Side-chain swaps in a nanobody against a PemK/MazF family toxin

The target is a type II toxin-antitoxin system PemK/MazF family toxin from Runella.

Target sequence: MKVNQRDVVFVHFHLPNGQFKPHPAVVISTNDLYEAEGIYYAVMLSTKQHNPDFMVTLVPNDFNYPTDTTSYAKCQLIIQLNDYDIIKRFGSIKAESLKLIIDKINEVVFGQG

Starting nanobody, numbered sequentially: QVQLQESGGGLVQAGGSLRLSCTTSGLKFPPIIASWFRQAPGEEREFVGAIIEINDHTDYADSVKGRFTISRDNAKNTFYLQMNSLKTEDTAVYYCAAWTLTSEFSLEAELYWGQGTQVTVSS

Predicted starting complex, target first:
């Protein structure tokens, strides 16, 4: 399934023992990367707040679709995806919410070096 | 209450065919991933195959690829495992499993299991 930057998706992981597990994520990579390489980068979402220093809180107003759930972008958990990994699209987050996620990634993943 | 119920198990000779059904009840939404697993005595439960709701993409364990086919009928709340060219090593308890949403926009899915059905392949 083809998706765009800021899309909120379920992805599946094919574990070595063959099990599938769906997991929510938000696509952070540019559409130009997908057109060039056929890949996405996304951050994992959770409904539980673990390690709050690495997370961005997404409240219902951060989404361009109706939801009543607060969720947390795990900015330390960046995954590479292709079209086959994406099994459902819910909608998107707002551009301002993406900026908060990118800023947190820069802070906690890349830092000053 | 969510329930998954397998049916269609039984005794079959090697080279034969069997069709398993998994009927779901109490789900608010169709499964986003519908899967089959099996467990032989003394072994760990192993993945057999899955079908993904959005695009009907299927994936199978190497040991069954080309012999087994998963399909679904959402109008009947049922998904299927067609097993062809059965071998004695296919003897196991077969379980259906389903990941489903708890609400339309939930970021959480829940996993439900069936009770299992015995498939015995004799030579």

All structures here, and all gains, losses and neutral effects, are computational estimates, not measurements.

The first design combined M52 in place of Ile52 (I52M, CDR2) with F105Y (CDR3) and was predicted to be beneficial. Met52 kept isoleucine's contacts with the target's His12 and Ile87, while Tyr105 stayed against target Tyr65 and Pro66 but left Thr67. Binder Glu53 gained a salt bridge to target Lys88, which may have contributed. This became the working design.

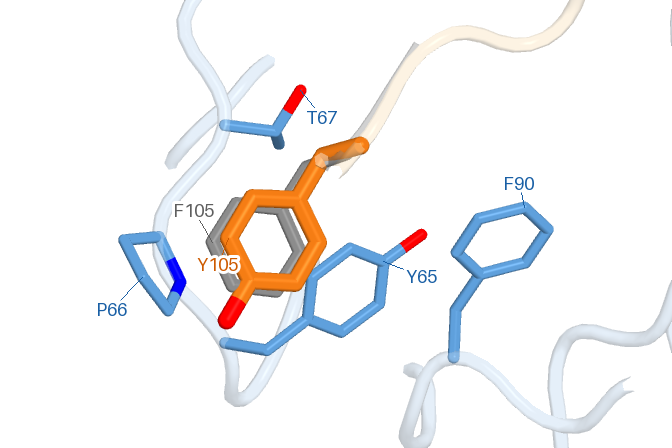
F105Y near target Tyr65, Pro66 and Thr67, with the old side chain gray, the new one orange and target residues blue. Only one of the repeated predictions is pictured each time, with dashes for its possible hydrogen bonds; some don't hold up in repeat predictions, and the text doesn't count them.

N55V and D59Y in CDR2, with S106Y and L107Y in CDR3, gave a large predicted loss. No reliable complex emerged. Valine could not replace Asn55's side-chain hydrogen bond to the target's Met1 backbone, and three new tyrosines may have crowded the interface.

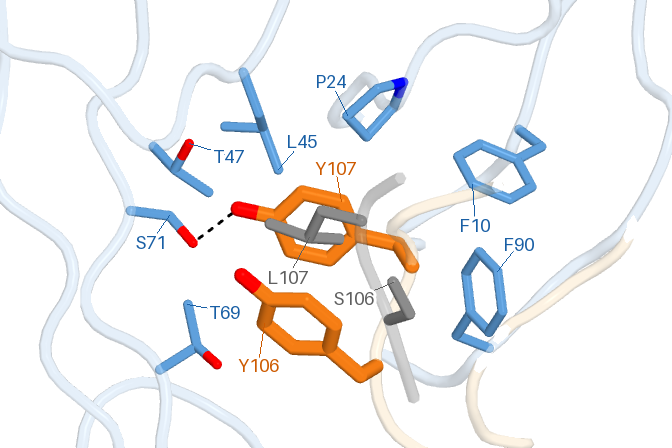
L107Y and S106Y near target Phe10, Pro24, Thr47 and Phe90.

I33V in CDR1 plus I54E in CDR2 was expected to hurt. Val33 still touched the target's Pro22 and Ile87 and added Phe20. Glu54 formed a salt bridge with target Lys88 but gave up isoleucine's packing on Ile86 and Ile87 and a backbone hydrogen bond to Ile87. Binder Trp99 also lost its bond to the target's Phe20 backbone. Neither swap was kept.

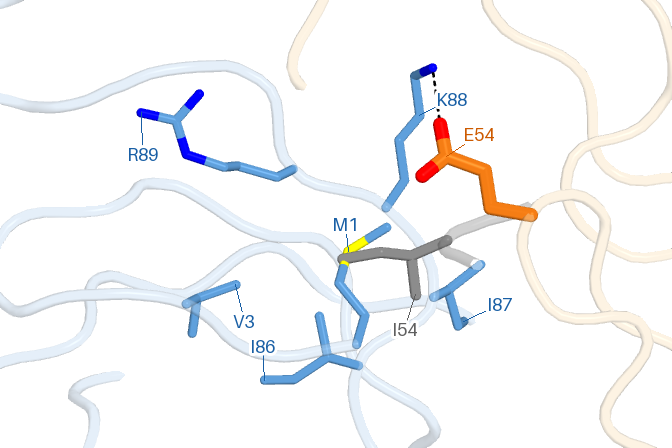
I54E beside target Met1, Ile87 and Lys88.

I32V (CDR1), I54E and T58M (CDR2), and L107R (CDR3) together were predicted to be strongly beneficial. Leu107 had simply rested on the target's Pro24 and Thr47. Arg107 lay against Pro24, Phe63 and Phe90 and hydrogen-bonded to Tyr65, Thr67, Thr69 and Ser71, a site that seems to suit a long, greasy stem with a polar tip. Glu54 again paired with target Lys88 and now bonded to the Arg89 backbone. Val32 preserved the old packing, and position 58 stayed out of steady contact. Arginine was the likeliest contributor, though it was not tested alone. All four swaps entered the working design.

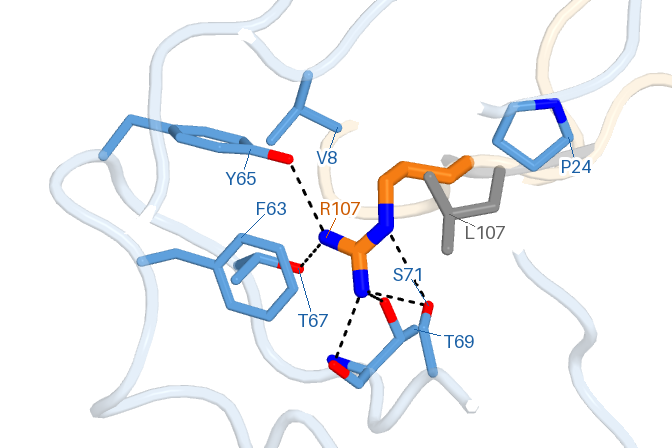
L107R among target Pro24, Phe63, Tyr65, Thr67, Thr69 and Ser71.

Next, E54S in CDR2 with W99D, R107L and E108Y in CDR3 was predicted to be very harmful. Ser54 lost the salt bridge to target Lys88. Asp99 retained only target Pro22, whereas tryptophan had also covered Lys21 and bonded to the Phe20 backbone. Leu107 made none of arginine's hydrogen bonds. Tyr108 reached the target's Pro24, Thr69 and Ser71, apparently too little to compensate.

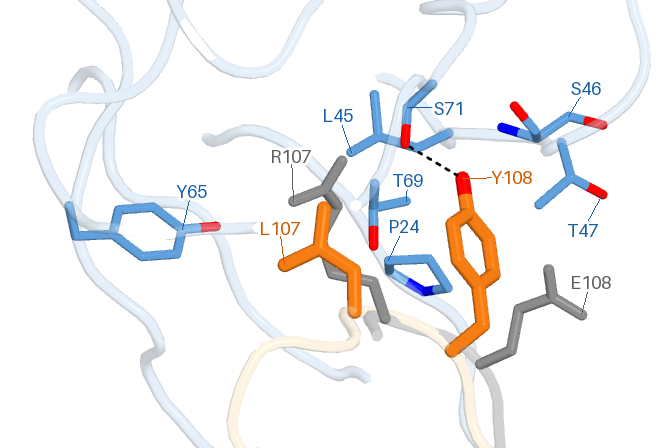
R107L and E108Y near target Pro24, Thr47, Tyr65 and Ser71.

Pairing I33E in CDR1 with M52I in CDR2 produced a large predicted loss, and the nanobody could not be placed with confidence. Ile33 had sat against the target's Phe20, Pro22 and Ile87, where burying a carboxylate would probably be costly. Isoleucine at 52 had been tolerated in the starting nanobody, making the glutamate the stronger suspect.

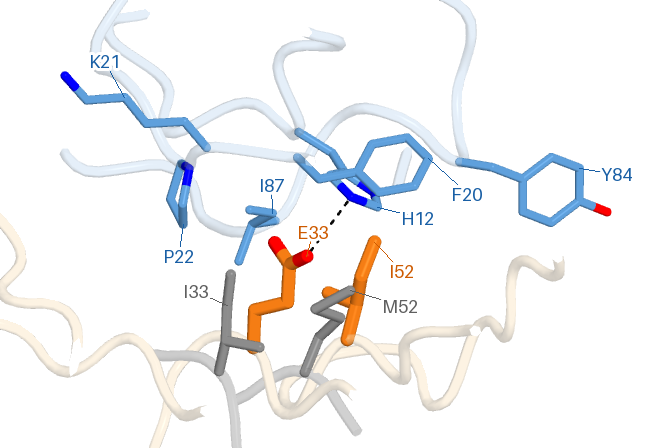
I33E and M52I near target His12, Phe20, Pro22 and Ile87.

E53R in CDR2 and W99G in CDR3 were expected to hurt badly. The binding mode became uncertain. Arginine put a positive charge where Glu53 had paired with target Lys88, and glycine removed the whole indole that had lain on target Lys21 and Pro22.

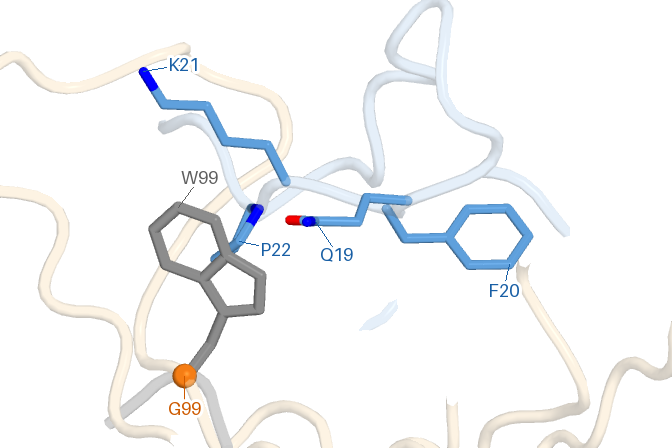
W99G near target Phe20, Lys21 and Pro22, with the variant laid onto the earlier design's pose.

Two CDR2 swaps, E53W and D59P, yielded a predicted gain. Trp53 made no lasting target contact, so Glu53's salt bridge appeared dispensable. Pro59 touched target Phe20 as aspartate had, and its nonpolar ring may be a better neighbor for an aromatic. Binder Val32, Ile33 and Met52 picked up target Ile87, Lys21 and His12, respectively, although two hydrogen bonds disappeared elsewhere. The contacts only partly explained the result. The working design took both swaps.

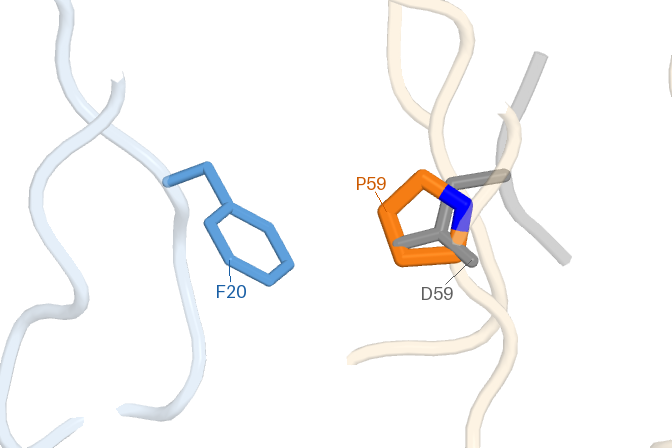
D59P beside target Phe20.

The combination of F29Y (CDR1), M52I (CDR2), Y105N and R107L (both CDR3) was predicted to be strongly deleterious. Position 29 had no steady contact either way. Ile52 held target Ile87 but lost His12 and Phe20. Asn105 bonded to the target's Pro66 backbone, giving up tyrosine's packing and main-chain bonds along Thr67 and Asp68. Leu107 kept target Pro24 and Phe90 but no hydrogen bonds.

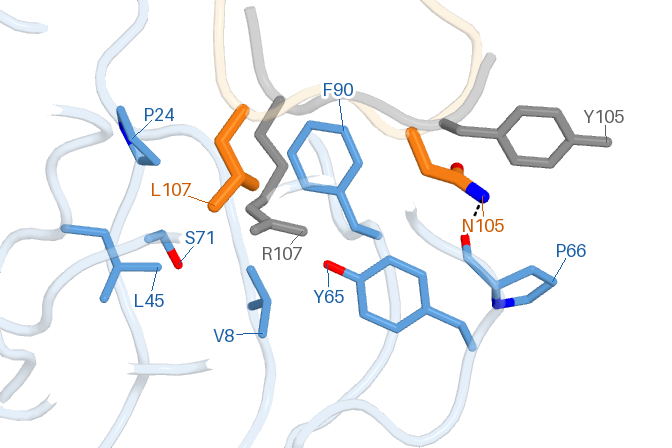
R107L and Y105N near target Pro24, Tyr65, Pro66 and Phe90.

Within CDR3, L101I plus R107Q was predicted to be harmful. Ile101 stayed on target Phe10 but lost Phe90. The shorter Gln107 still bonded to the target's Tyr65 and Ser71, but no longer reached Thr67, Thr69, Phe63 or Phe90.

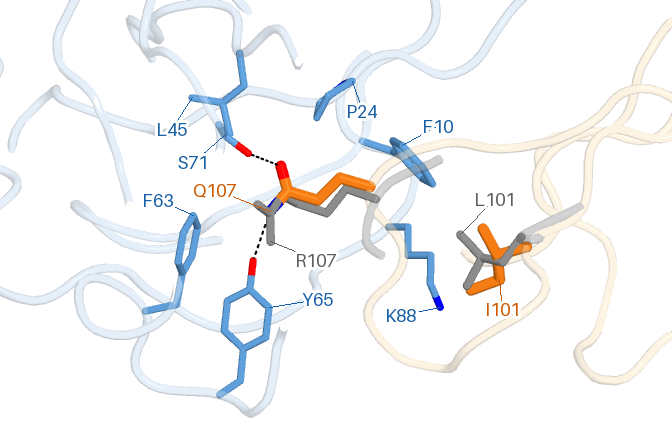
R107Q and L101I near target Phe10, Pro24, Tyr65 and Ser71.

L101I was then paired with R107A, for a large predicted loss. This time Ile101 contacted the target's Phe10, Lys88 and Phe90, while Ala107 touched Pro24 and Phe90 without any hydrogen bonds. This design differed from the previous one only at 107, so glutamine was favored over alanine, probably because it preserved part of the polar network.

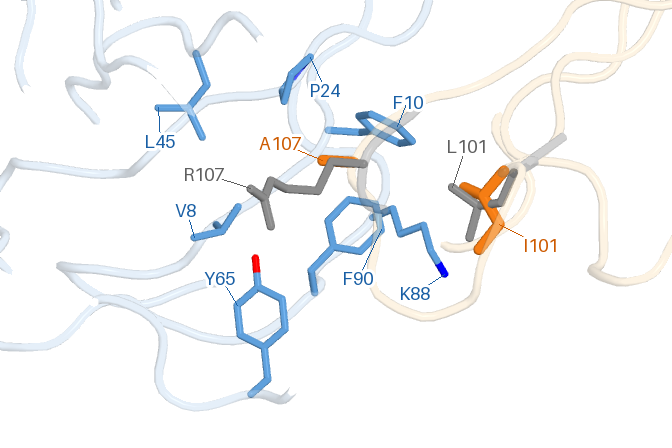
R107A and L101I near target Phe10, Pro24, Lys88 and Phe90.

I33L in CDR1 with R107H in CDR3 was expected to hurt. Leu33 kept only target Phe20 and lost Lys21, Pro22 and Ile87, suggesting that shape matters here as well as hydrophobicity. His107 packed broadly and bonded to the target's Tyr65 and Ser71, but missed arginine's bonds to Thr67 and Thr69.

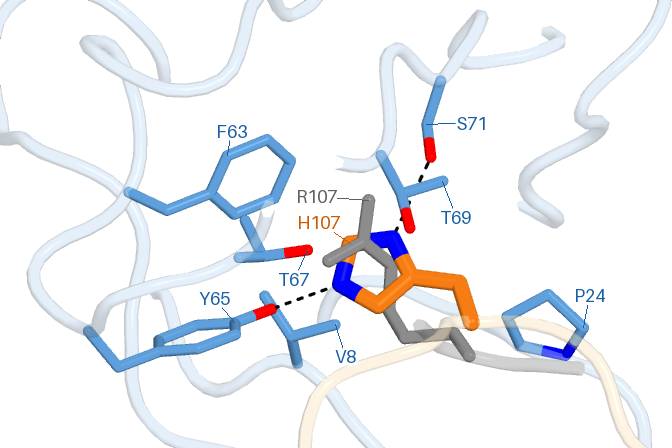
R107H among target Pro24, Phe63, Tyr65, Thr69 and Ser71.

N55R in CDR2 and Y105R in CDR3 came out as a predicted loss. Arg55 bonded to the target backbone at Asp83 and Ile86, where asparagine had used Tyr84 and Ile86. Arg105 retained tyrosine's contacts and added a main-chain bond to target Thr69. These contacts did not account for the decline.

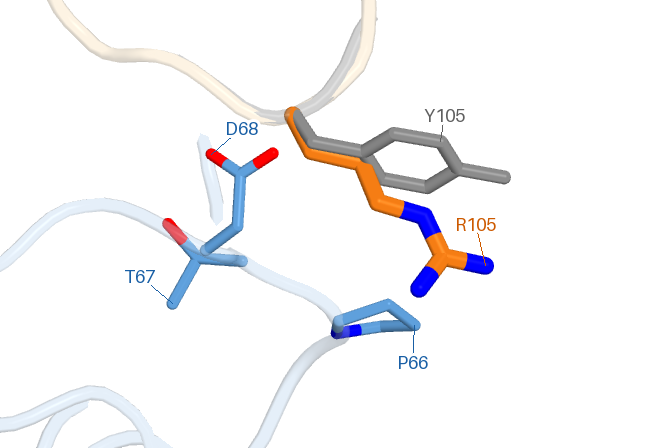
Y105R along target Pro66, Thr67 and Asp68.

A design carrying I33F (CDR1), N55M (CDR2), W99S and E108Q (both CDR3) was predicted to be very harmful, and no dependable structure of the complex resulted. Phenylalanine may have overfilled Ile33's site, methionine lacked the amide with which Asn55 bonded to the target backbone, and serine could not cover Trp99's surface. Glu108 had only leaned on target Thr47.

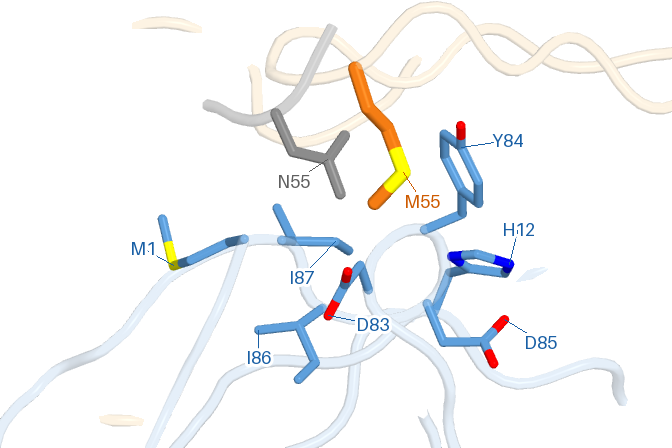
N55M near target Tyr84, Ile86 and Ile87.

M52I and E54N in CDR2, plus S106T and R107K in CDR3, were expected to hurt considerably. Again the placement was unresolved. Asn54 removed the charge facing target Lys88, and Ile52 shortened the reach toward target His12 and Phe20. Lysine kept Arg107's charge but not the broad guanidinium that can serve several partners. Ser106 had only grazed the target.

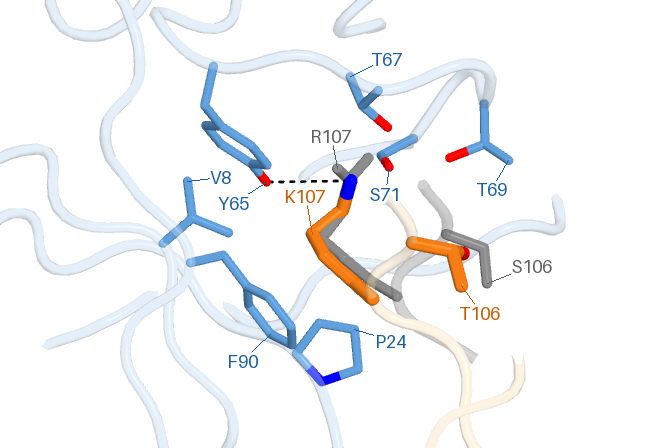
R107K and S106T near target Tyr65, Thr67, Thr69 and Ser71.

I33T in CDR1, with E54R, N55S and P59L in CDR2, was predicted to be strongly deleterious. Thr33 traded all of isoleucine's packing for a hydrogen bond to target His12. Arg54 bonded to the target's Ile86 backbone in place of the Lys88 salt bridge, and Ser55 lost asparagine's backbone bonds. Leu59 still touched target Phe20. The weakened hydrophobic center was a plausible cause.

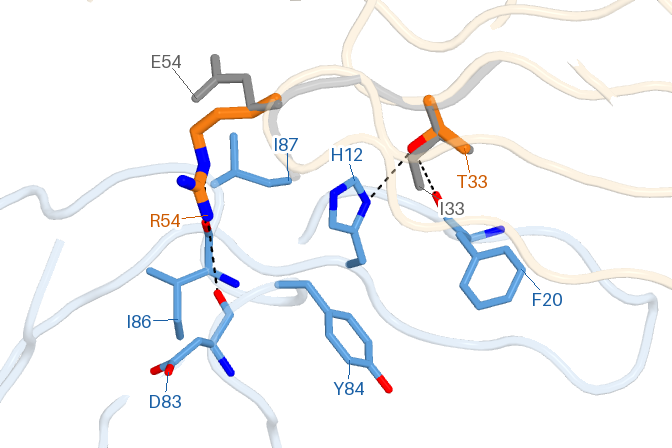
I33T and E54R near target His12, Phe20, Ile86 and Ile87, with the old binder laid onto the new pose.

The best design overall was the working design completed by E53W and D59P. It carried I32V, I52M, E53W, I54E, T58M, D59P, F105Y and L107R, and was a large predicted gain over the start, with a confidently modelled interface.

Final sequence: QVQLQESGGGLVQAGGSLRLSCTTSGLKFPPVIASWFRQAPGEEREFVGAIMWENDHMPYADSVKGRFTISRDNAKNTFYLQMNSLKTEDTAVYYCAAWTLTSEYSREAELYWGQGTQVTVSS

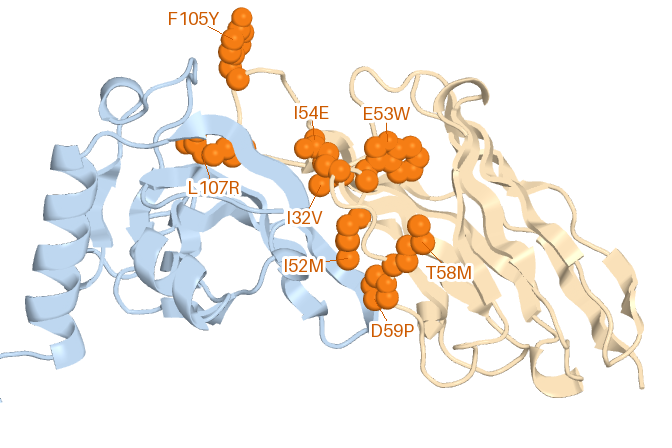
The final complex, with the target pale blue, the binder pale orange and side chains differing from the start as orange spheres.

The predictions favor a nonpolar center over the target's Phe10, Phe20, Pro22, Ile87 and Phe90. The binder supplies it with Val32, Ile33, Met52, Pro59, Trp99 and Leu101, while framework Phe37 and Phe47 cover the target's Gly18 to Phe20. At binder position 107 they favor arginine, whose stem packs on target Pro24, Phe63 and Phe90 while its tip bonds to Tyr65, Thr67, Thr69 and Ser71. Around the edges, the favored binder has Tyr105 along target Pro66 to Asp68, Asn55 against exposed backbone, and Glu54 facing Lys88, although that glutamate appeared in both a gain and a loss.

The predictions disfavor polar or differently shaped residues at binder position 33, small residues at 99, and replacements for Arg107, even lysine. Since swaps always came in groups, these preferences are inferred from recurring patterns.